# Predicted effects of sequence changes in a nanobody against a NIPSNAP domain-containing protein

The target was the NIPSNAP domain-containing protein from Thorarchaeota archaeon, and the binder was a nanobody. Residues are numbered sequentially along each chain.

Target sequence: MALIMMYKTQIKPDKLEEMDELRGAFMDIYEKHDVDVIGHWRESKTPHISYYMARYDDEDDYTKTVLKLHEDHQYRELTARLNEIRTDFEATRLTPV

Starting nanobody, the first parent sequence: QVQLQESGGGLVQAGGSLRLSCAASGNIFRIYYNGWYRQAPGKERELVASIFSSGNIEYADSVKGRFTISRDNAKNTVYLQMNSLKPEDTAVYYCAALISLSGPSRFRGGEPKLYWGQGTQVTVSS

Backbone model:
Amino acid sequence: MALIMMYKTQIKPDKLEEMDELRGAFMDIYEKHDVDVIGHWRESKTPHISYYMARYDDEDDYTKTVLKLHEDHQYRELTARLNEIRTDFEATRLTPV
Amino acid sequence: QVQLQESGGGLVQAGGSLRLSCAASGNIFRIYYNGWYRQAPGKERELVASIFSSGNIEYADSVKGRFTISRDNAKNTVYLQMNSLKPEDTAVYYCAALISLSGPSRFRGGEPKLYWGQGTQVTVSS
């Protein structure tokens, strides 16, 4: 059963430029691993809160993809940089209606 | 935090059996994956067996038919039953798990991360 993961990320408000750089770099890694990113969004009045969504064929596809990402040294480095500026994170699992 | 603790390793003669256990403890929201890996001296760490949250199981070709992975979800513990052991199975065995931690809200978990145990030595003598 298809799975959508929606990620909400809140960063330090003075780090918007660093977040834009990180988002671009993460997209390169996601493309490398064939992650189906649907899109990215910011809250229009709260630009330090952003969202992205990715589509997976099922739960195991999601898990295998996450395991591959954790083996990628660039992914780990980018995640460490994100953690320096991230203040909150939330993952929401969505299924088709 | 999460800790993974392996147990059940030891010295055994070829043809014997061992059962490894890996208990996960901490503020666990969800376990997505459990795996057993091994590393012999001078070699790279290799996957031995995997069990996914779906219940799907995968084995390395070198252990198929001899090793069985299983999980007790109530205890957050994964097992590796190793039968018909050979000297080439000698290695440090590591458990790994992909886990999201509980957040302040009971309705949310954190980003899933891969955790590793400290390892348990398995030695198979001829």

All structures and binding effects reported here were computed; none were measured.

## CDR3 beside the target's strands

Against the target, R108G made for a better binder, by prediction. Arg108 of the binder, in CDR3, had packed against the target's Glu90 and formed a salt bridge with it. Gly108 had no side chain to do either, and made no steady contact. The contacts therefore do not explain the gain; one possible reading is that the small residue let the loop sit more comfortably beside the strand. R108G was carried forward into the parent sequence.

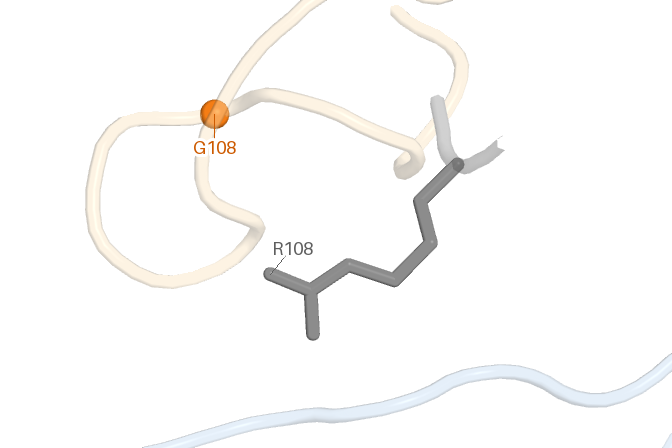
Close-up of R108G, with the old binder (side chain gray) laid onto the new pose (side chain orange); no target residue, which would be blue, is close enough to be drawn. Here and below, any dashes link polar atoms that lie close in one sampled model; the discussion ignores those that don't recur across predictions.

## CDR1 and CDR2 over the target's helix

Binding to the target under the paired replacements R30K and F52H was predicted to be impaired. In CDR1, Arg30 had sat near the like-charged Arg93 of the target, whereas Lys30 formed a salt bridge with the target's Glu59. In CDR2, His52 still packed against Asp60, Thr63 and Lys64, as Phe52 had. Elsewhere, the binder's Glu111 lost its salt bridge with the target's Arg86. Histidine is smaller and more polar than phenylalanine, which may have weakened the packing, but the two replacements were not separated. The parent sequence stayed as it was.

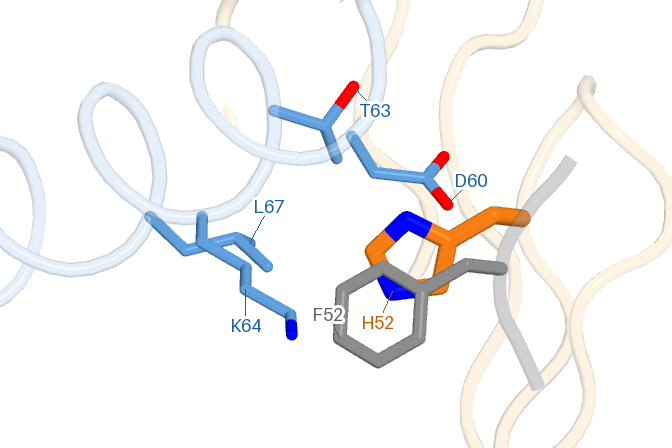
Close-up of F52H with the target's Asp60, Thr63, Lys64 and Leu67.

For the mutant S54W, affinity for the target was predicted to be much lower than that of the parent sequence. Ser54, in CDR2, had made a hydrogen bond to the target's Asp60. Trp54 instead packed against Glu59, Asp60 and Thr63, while the binder's Tyr33 lost its contact with Thr63 and Phe52 lost its contact with Asp60. The bulk of tryptophan probably crowded out neighbors that had been well placed. The replacement was not kept.

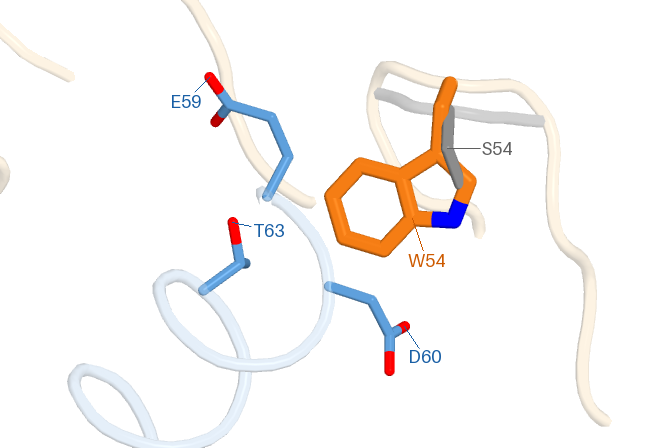
Close-up of S54W with the target's Glu59, Asp60 and Thr63.

## The end of CDR3 against the helix

Against the target, L114Q made for an essentially unchanged binder, by prediction. Leu114, near the end of CDR3, had packed against the target's His70. Gln114 came only marginally close to His70 and Leu67. The nonpolar contact given up here seems to have contributed little to the computed binding. The parent sequence was retained.

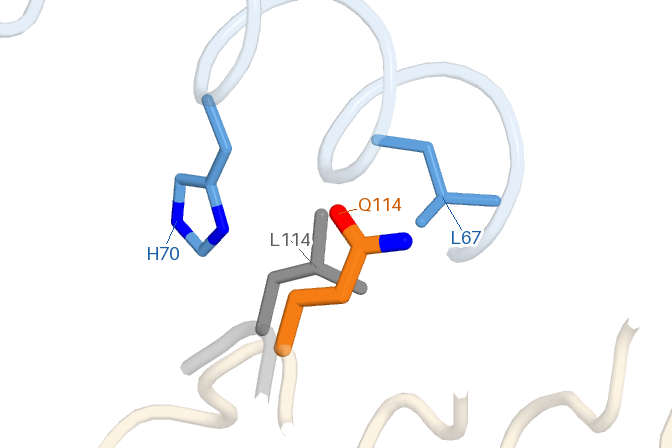
Close-up of L114Q with the target's Leu67 and His70.

Binding to the target under S54R and P112E together was predicted to be impaired. In CDR2, Arg54 gave up the serine's hydrogen bond to Asp60 and only grazed Asp58 and Asp60, despite their opposite charge. In CDR3, Pro112 had lightly touched Tyr62, Val66 and His70; Glu112 made a hydrogen bond to Tyr62 and a salt bridge with Arg93. The whole binder shifted, and its Tyr32 moved from Tyr62 to Arg93. The new polar contacts apparently did not repay that disturbance, though the share of each replacement is unknown. Neither was carried forward.

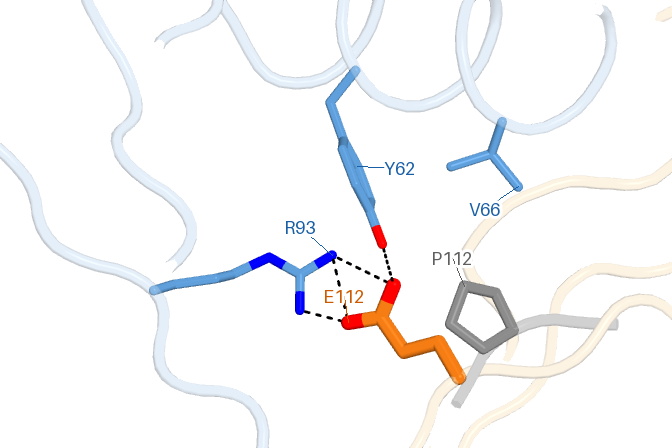
Close-up of P112E with the target's Tyr62, Val66 and Arg93.

For the mutant P112Y, affinity for the target was predicted to be lower than that of the parent sequence. Tyr112 gained packing against the target's Tyr62 and Arg93, plus a hydrogen bond to Arg93. In exchange, the binder's Tyr32 lost its contact with Tyr62, and its Glu111 lost the salt bridge with Arg86. The larger side chain may have displaced Tyr32 from the ground they both sought. The parent sequence kept its proline.

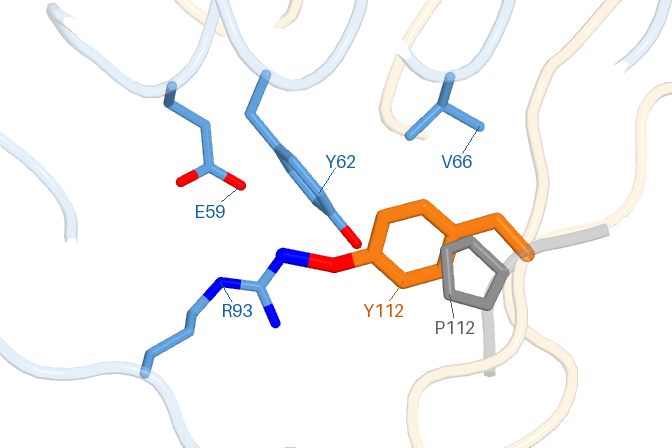
Close-up of P112Y with the target's Glu59, Tyr62, Val66 and Arg93.

## CDR2 and CDR1 at the center of the helix

Against the target, F52N made for a much worse binder, by prediction. Phe52, in CDR2, had packed against Asp60, Thr63 and Lys64. With Asn52 the modelled complex was too uncertain for any contact to be read. Asparagine is small and polar, so it likely could not replace the broad nonpolar surface of the phenylalanine. The replacement was dropped.

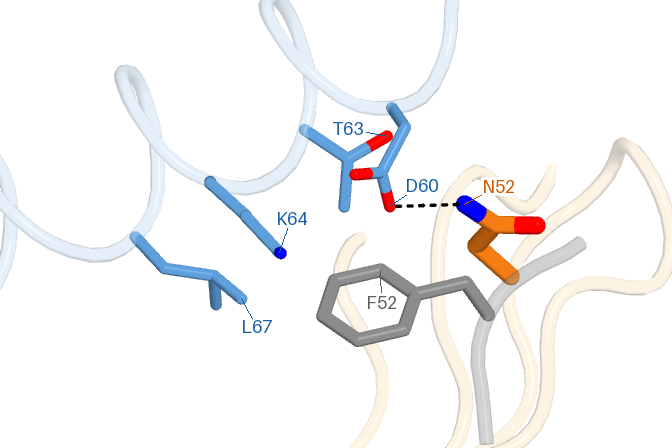
Close-up of F52N with the target's Asp60, Thr63, Lys64 and Leu67.

Binding to the target under Y32E and Y33W, both in CDR1, was predicted to be preserved. Tyr32 had packed against the target's Tyr62; Glu32 formed a salt bridge with Arg93 but also sat near the like-charged Glu59. Trp33 kept the contacts of Tyr33 with Thr63 and Leu67. The favorable and unfavorable charges around Glu32 may have roughly offset each other. With no predicted gain, the parent sequence stood.

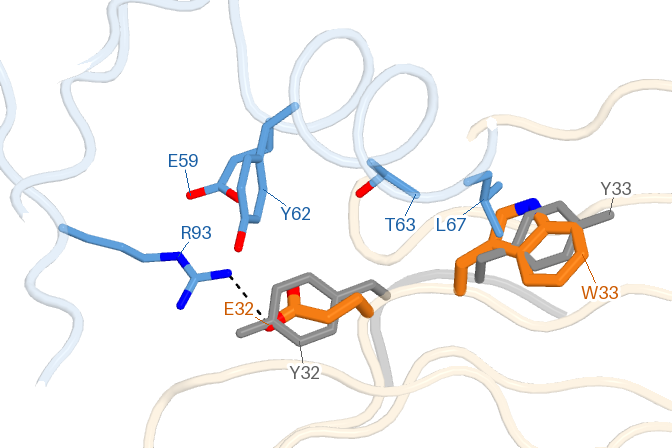
Close-up of Y32E and Y33W with the target's Glu59, Tyr62, Thr63, Leu67 and Arg93.

## CDR3 where strands and helix meet

For the mutant E111Y, affinity for the target was predicted to be higher than that of the parent sequence. Glu111, in CDR3, had formed a salt bridge with Arg86 and packed against Phe89. Tyr111 gave up the salt bridge but packed against Tyr7, Val66 and Phe89, and made a hydrogen bond to Tyr75. An aromatic side chain with one polar group probably suits this largely nonpolar, tyrosine-lined patch better than a charged one. E111Y joined R108G in the parent sequence.

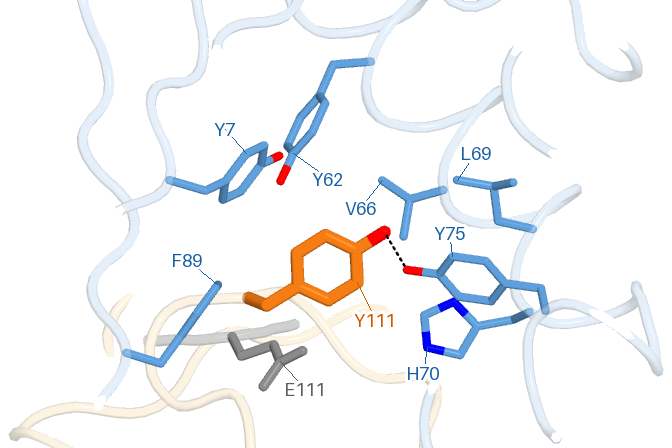
Close-up of E111Y with the target's Tyr7, Tyr62, Val66, Leu69, His70, Tyr75 and Phe89.

## CDR1 facing Thr63 and Leu67

Against the target, Y33D made for a much worse binder, by prediction. Tyr33, in CDR1, had packed against Thr63 and Leu67. With Asp33, the model settled on no reliable arrangement, so its contacts cannot be described. A short, charged side chain is a poor substitute for an aromatic ring beside a leucine, which is the likely reason. The replacement was not kept.

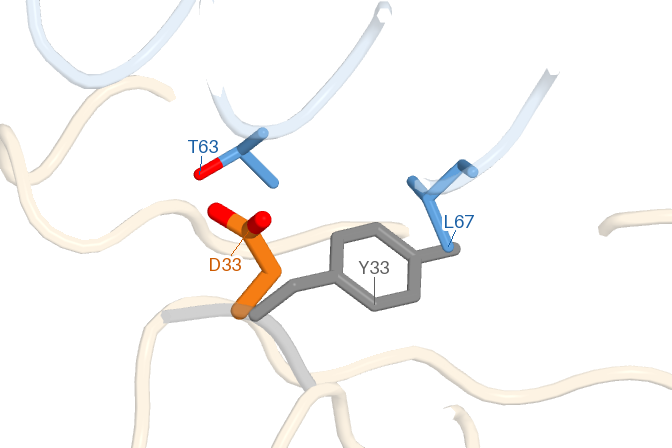
Close-up of Y33D, with the variant laid onto the earlier design's pose, and the target's Thr63 and Leu67.

## CDR3 from Arg106 to Lys113

Binding to the target under R106G was predicted to be impaired. In CDR3, the backbone of Arg106 had made a hydrogen bond to the target's Arg86, and its side chain had packed against Thr87. Gly106 kept no steady contact, although the binder's Leu114 gained packing against His70. Glycine has no side chain to pack and is more flexible, which may have cost both contacts. Arg106 remained in the parent sequence.

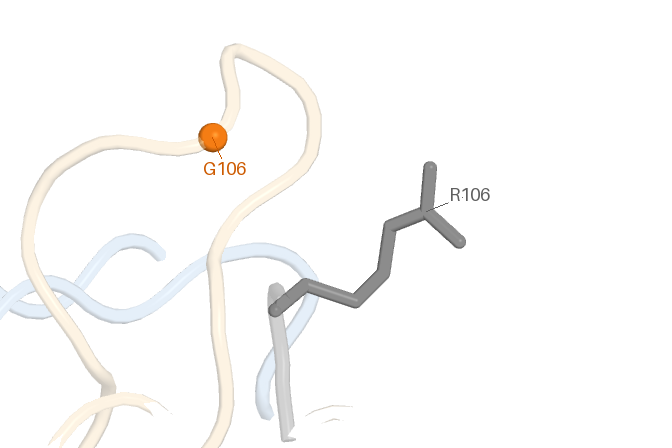
Close-up of R106G, with the old binder laid onto the new pose; no target residue is close enough to be drawn.

For the mutant K113Q, affinity for the target was predicted to be similar to that of the parent sequence. Both Lys113 and Gln113, in CDR3, lay at the margin of the interface, with only slight contact with the target's His70. A side chain so little engaged would be expected to matter little, charged or not. The parent sequence was left alone.

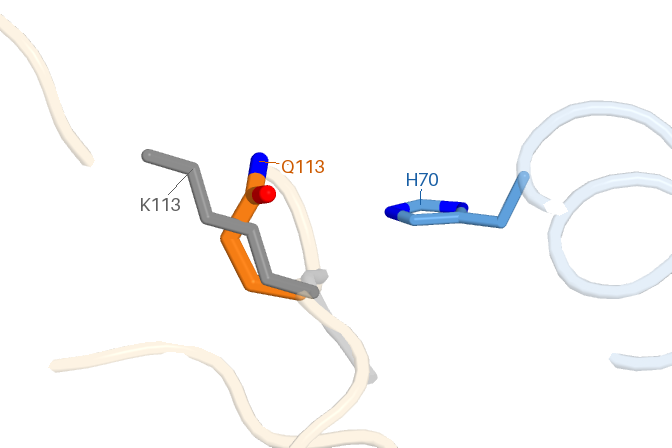
Close-up of K113Q with the target's His70.

## CDR1 near Glu59, Tyr62 and Arg93

Against the target, Y32L made for an essentially unchanged binder, by prediction. Tyr32, in CDR1, had packed against Tyr62 and Thr63 and made a hydrogen bond to Arg93. Leu32 kept only the packing against Tyr62. That remaining nonpolar contact may have been enough, since the other two were given up at no clear predicted cost. Tyr32 was retained.

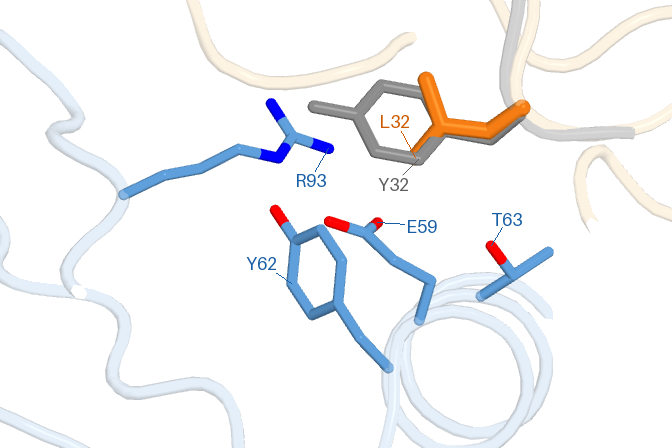
Close-up of Y32L with the target's Glu59, Tyr62, Thr63 and Arg93.

Binding to the target under R30Y and S100T together was predicted to be improved. In CDR1, Arg30 had lain against the like-charged Arg93; Tyr30 packed against Glu59 and made a hydrogen bond to it. In CDR3, neither Ser100 nor Thr100 made steady contact with the target. Elsewhere, the binder's Ser53 gained a hydrogen bond to Glu59, and its Phe107 packed against Arg86 and Asp88. Relief from the like charges is a plausible contributor, but the pair was never split, so neither replacement can be credited alone. Both entered the parent sequence.

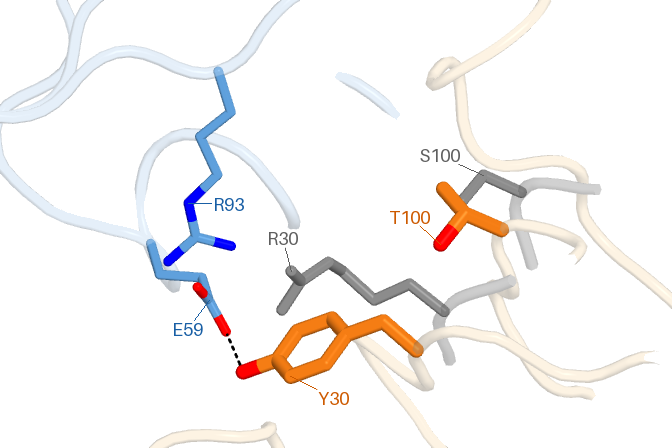
Close-up of R30Y and S100T with the target's Glu59 and Arg93.

For the mutant Y33W, affinity for the target was predicted to be similar to that of the parent sequence. Trp33, in CDR1, packed against Thr63 and Leu67 just as Tyr33 had, while the binder's Leu114 lost its contact with Leu67. Either large aromatic ring seems able to fill this place. The tyrosine stayed.

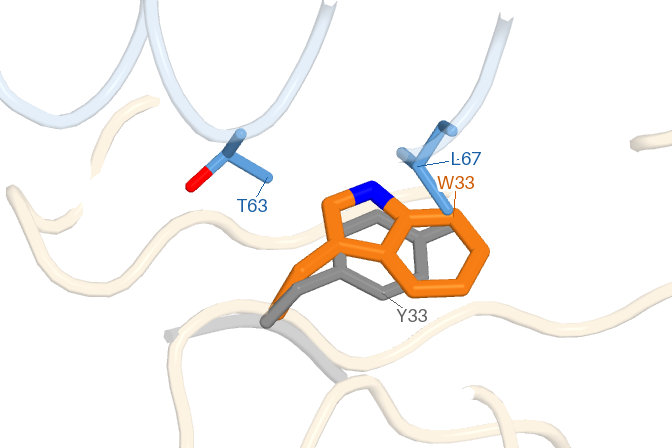
Close-up of Y33W with the target's Thr63 and Leu67.

## CDR2 at Asp60 and CDR3 at Tyr62

Against the target, N56S made for an essentially unchanged binder, by prediction. Asn56, in CDR2, had made a hydrogen bond to Asp60, and Ser56 made one as well. Both are small, polar and uncharged, which probably explains the even result. The parent sequence kept its asparagine.

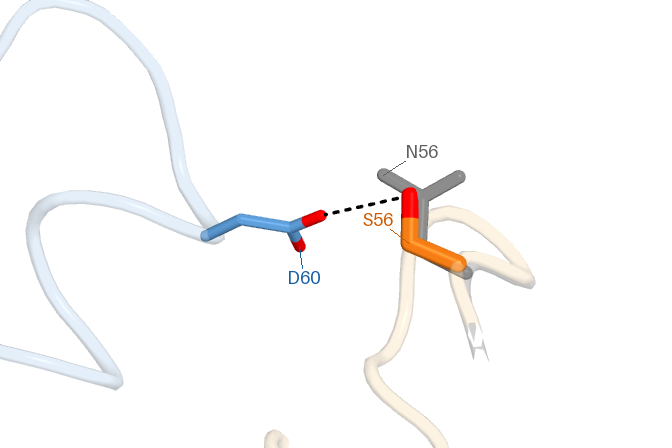
Close-up of N56S with the target's Asp60.

Binding to the target under P112L was predicted to be impaired. Pro112, in CDR3, had packed against Tyr62 and Val66; Leu112 kept only Tyr62. Around it, the binder's Tyr32 moved from Tyr62 to Arg93, and Tyr30 lost both its packing and its hydrogen bond with Glu59. The larger, more flexible leucine may have pushed these neighbors aside. The replacement was not carried forward.

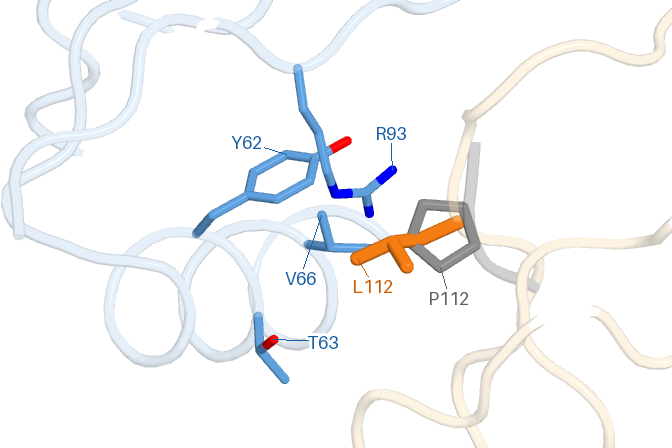
Close-up of P112L with the target's Tyr62, Thr63, Val66 and Arg93.

## The final design

The best design carried R108G, E111Y, R30Y and S100T, and was predicted to bind far better than the starting nanobody.

Final sequence: QVQLQESGGGLVQAGGSLRLSCAASGNIFYIYYNGWYRQAPGKERELVASIFSSGNIEYADSVKGRFTISRDNAKNTVYLQMNSLKPEDTAVYYCAALITLSGPSRFGGGYPKLYWGQGTQVTVSS

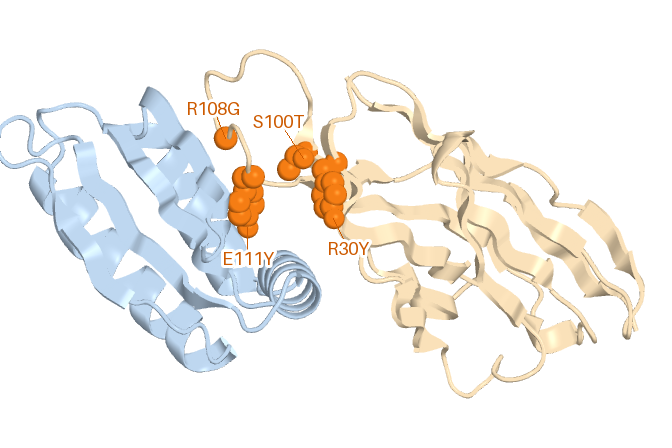
The whole final complex, with the target pale blue, the binder pale orange, and the side chains that differ from the start shown as orange spheres.

## What this target wants from a binder

The predictions favor large aromatic side chains over the target's helix. At position 33, tyrosine and tryptophan served equally well beside Thr63 and Leu67, while aspartate was heavily penalized. At position 52, phenylalanine was best: asparagine fared much worse, and histidine came out worse in a pair with R30K.

Next to Asp60, small polar residues are favored. Serine at 54 and asparagine or serine at 56 made hydrogen bonds to it. Tryptophan at 54 was strongly disfavored, and arginine there did poorly alongside P112E.

In CDR3, tyrosine at 111 is favored over glutamate, among Tyr7, Phe89 and Tyr75. Proline at 112 is best left alone, since tyrosine and leucine were both predicted to be worse, as was glutamate in its pair. Glycine was favored at 108 but not at 106, where arginine should stay.

Tyrosine at 30, near Glu59, is a reasonable choice, though its benefit was seen only together with S100T. Positions 32, 113 and 114 tolerated the changes tried, so they offer room for other needs. Above all, the predictions advise against bulk or charge that displaces neighbors already in place: several replacements gained new contacts and still came out worse.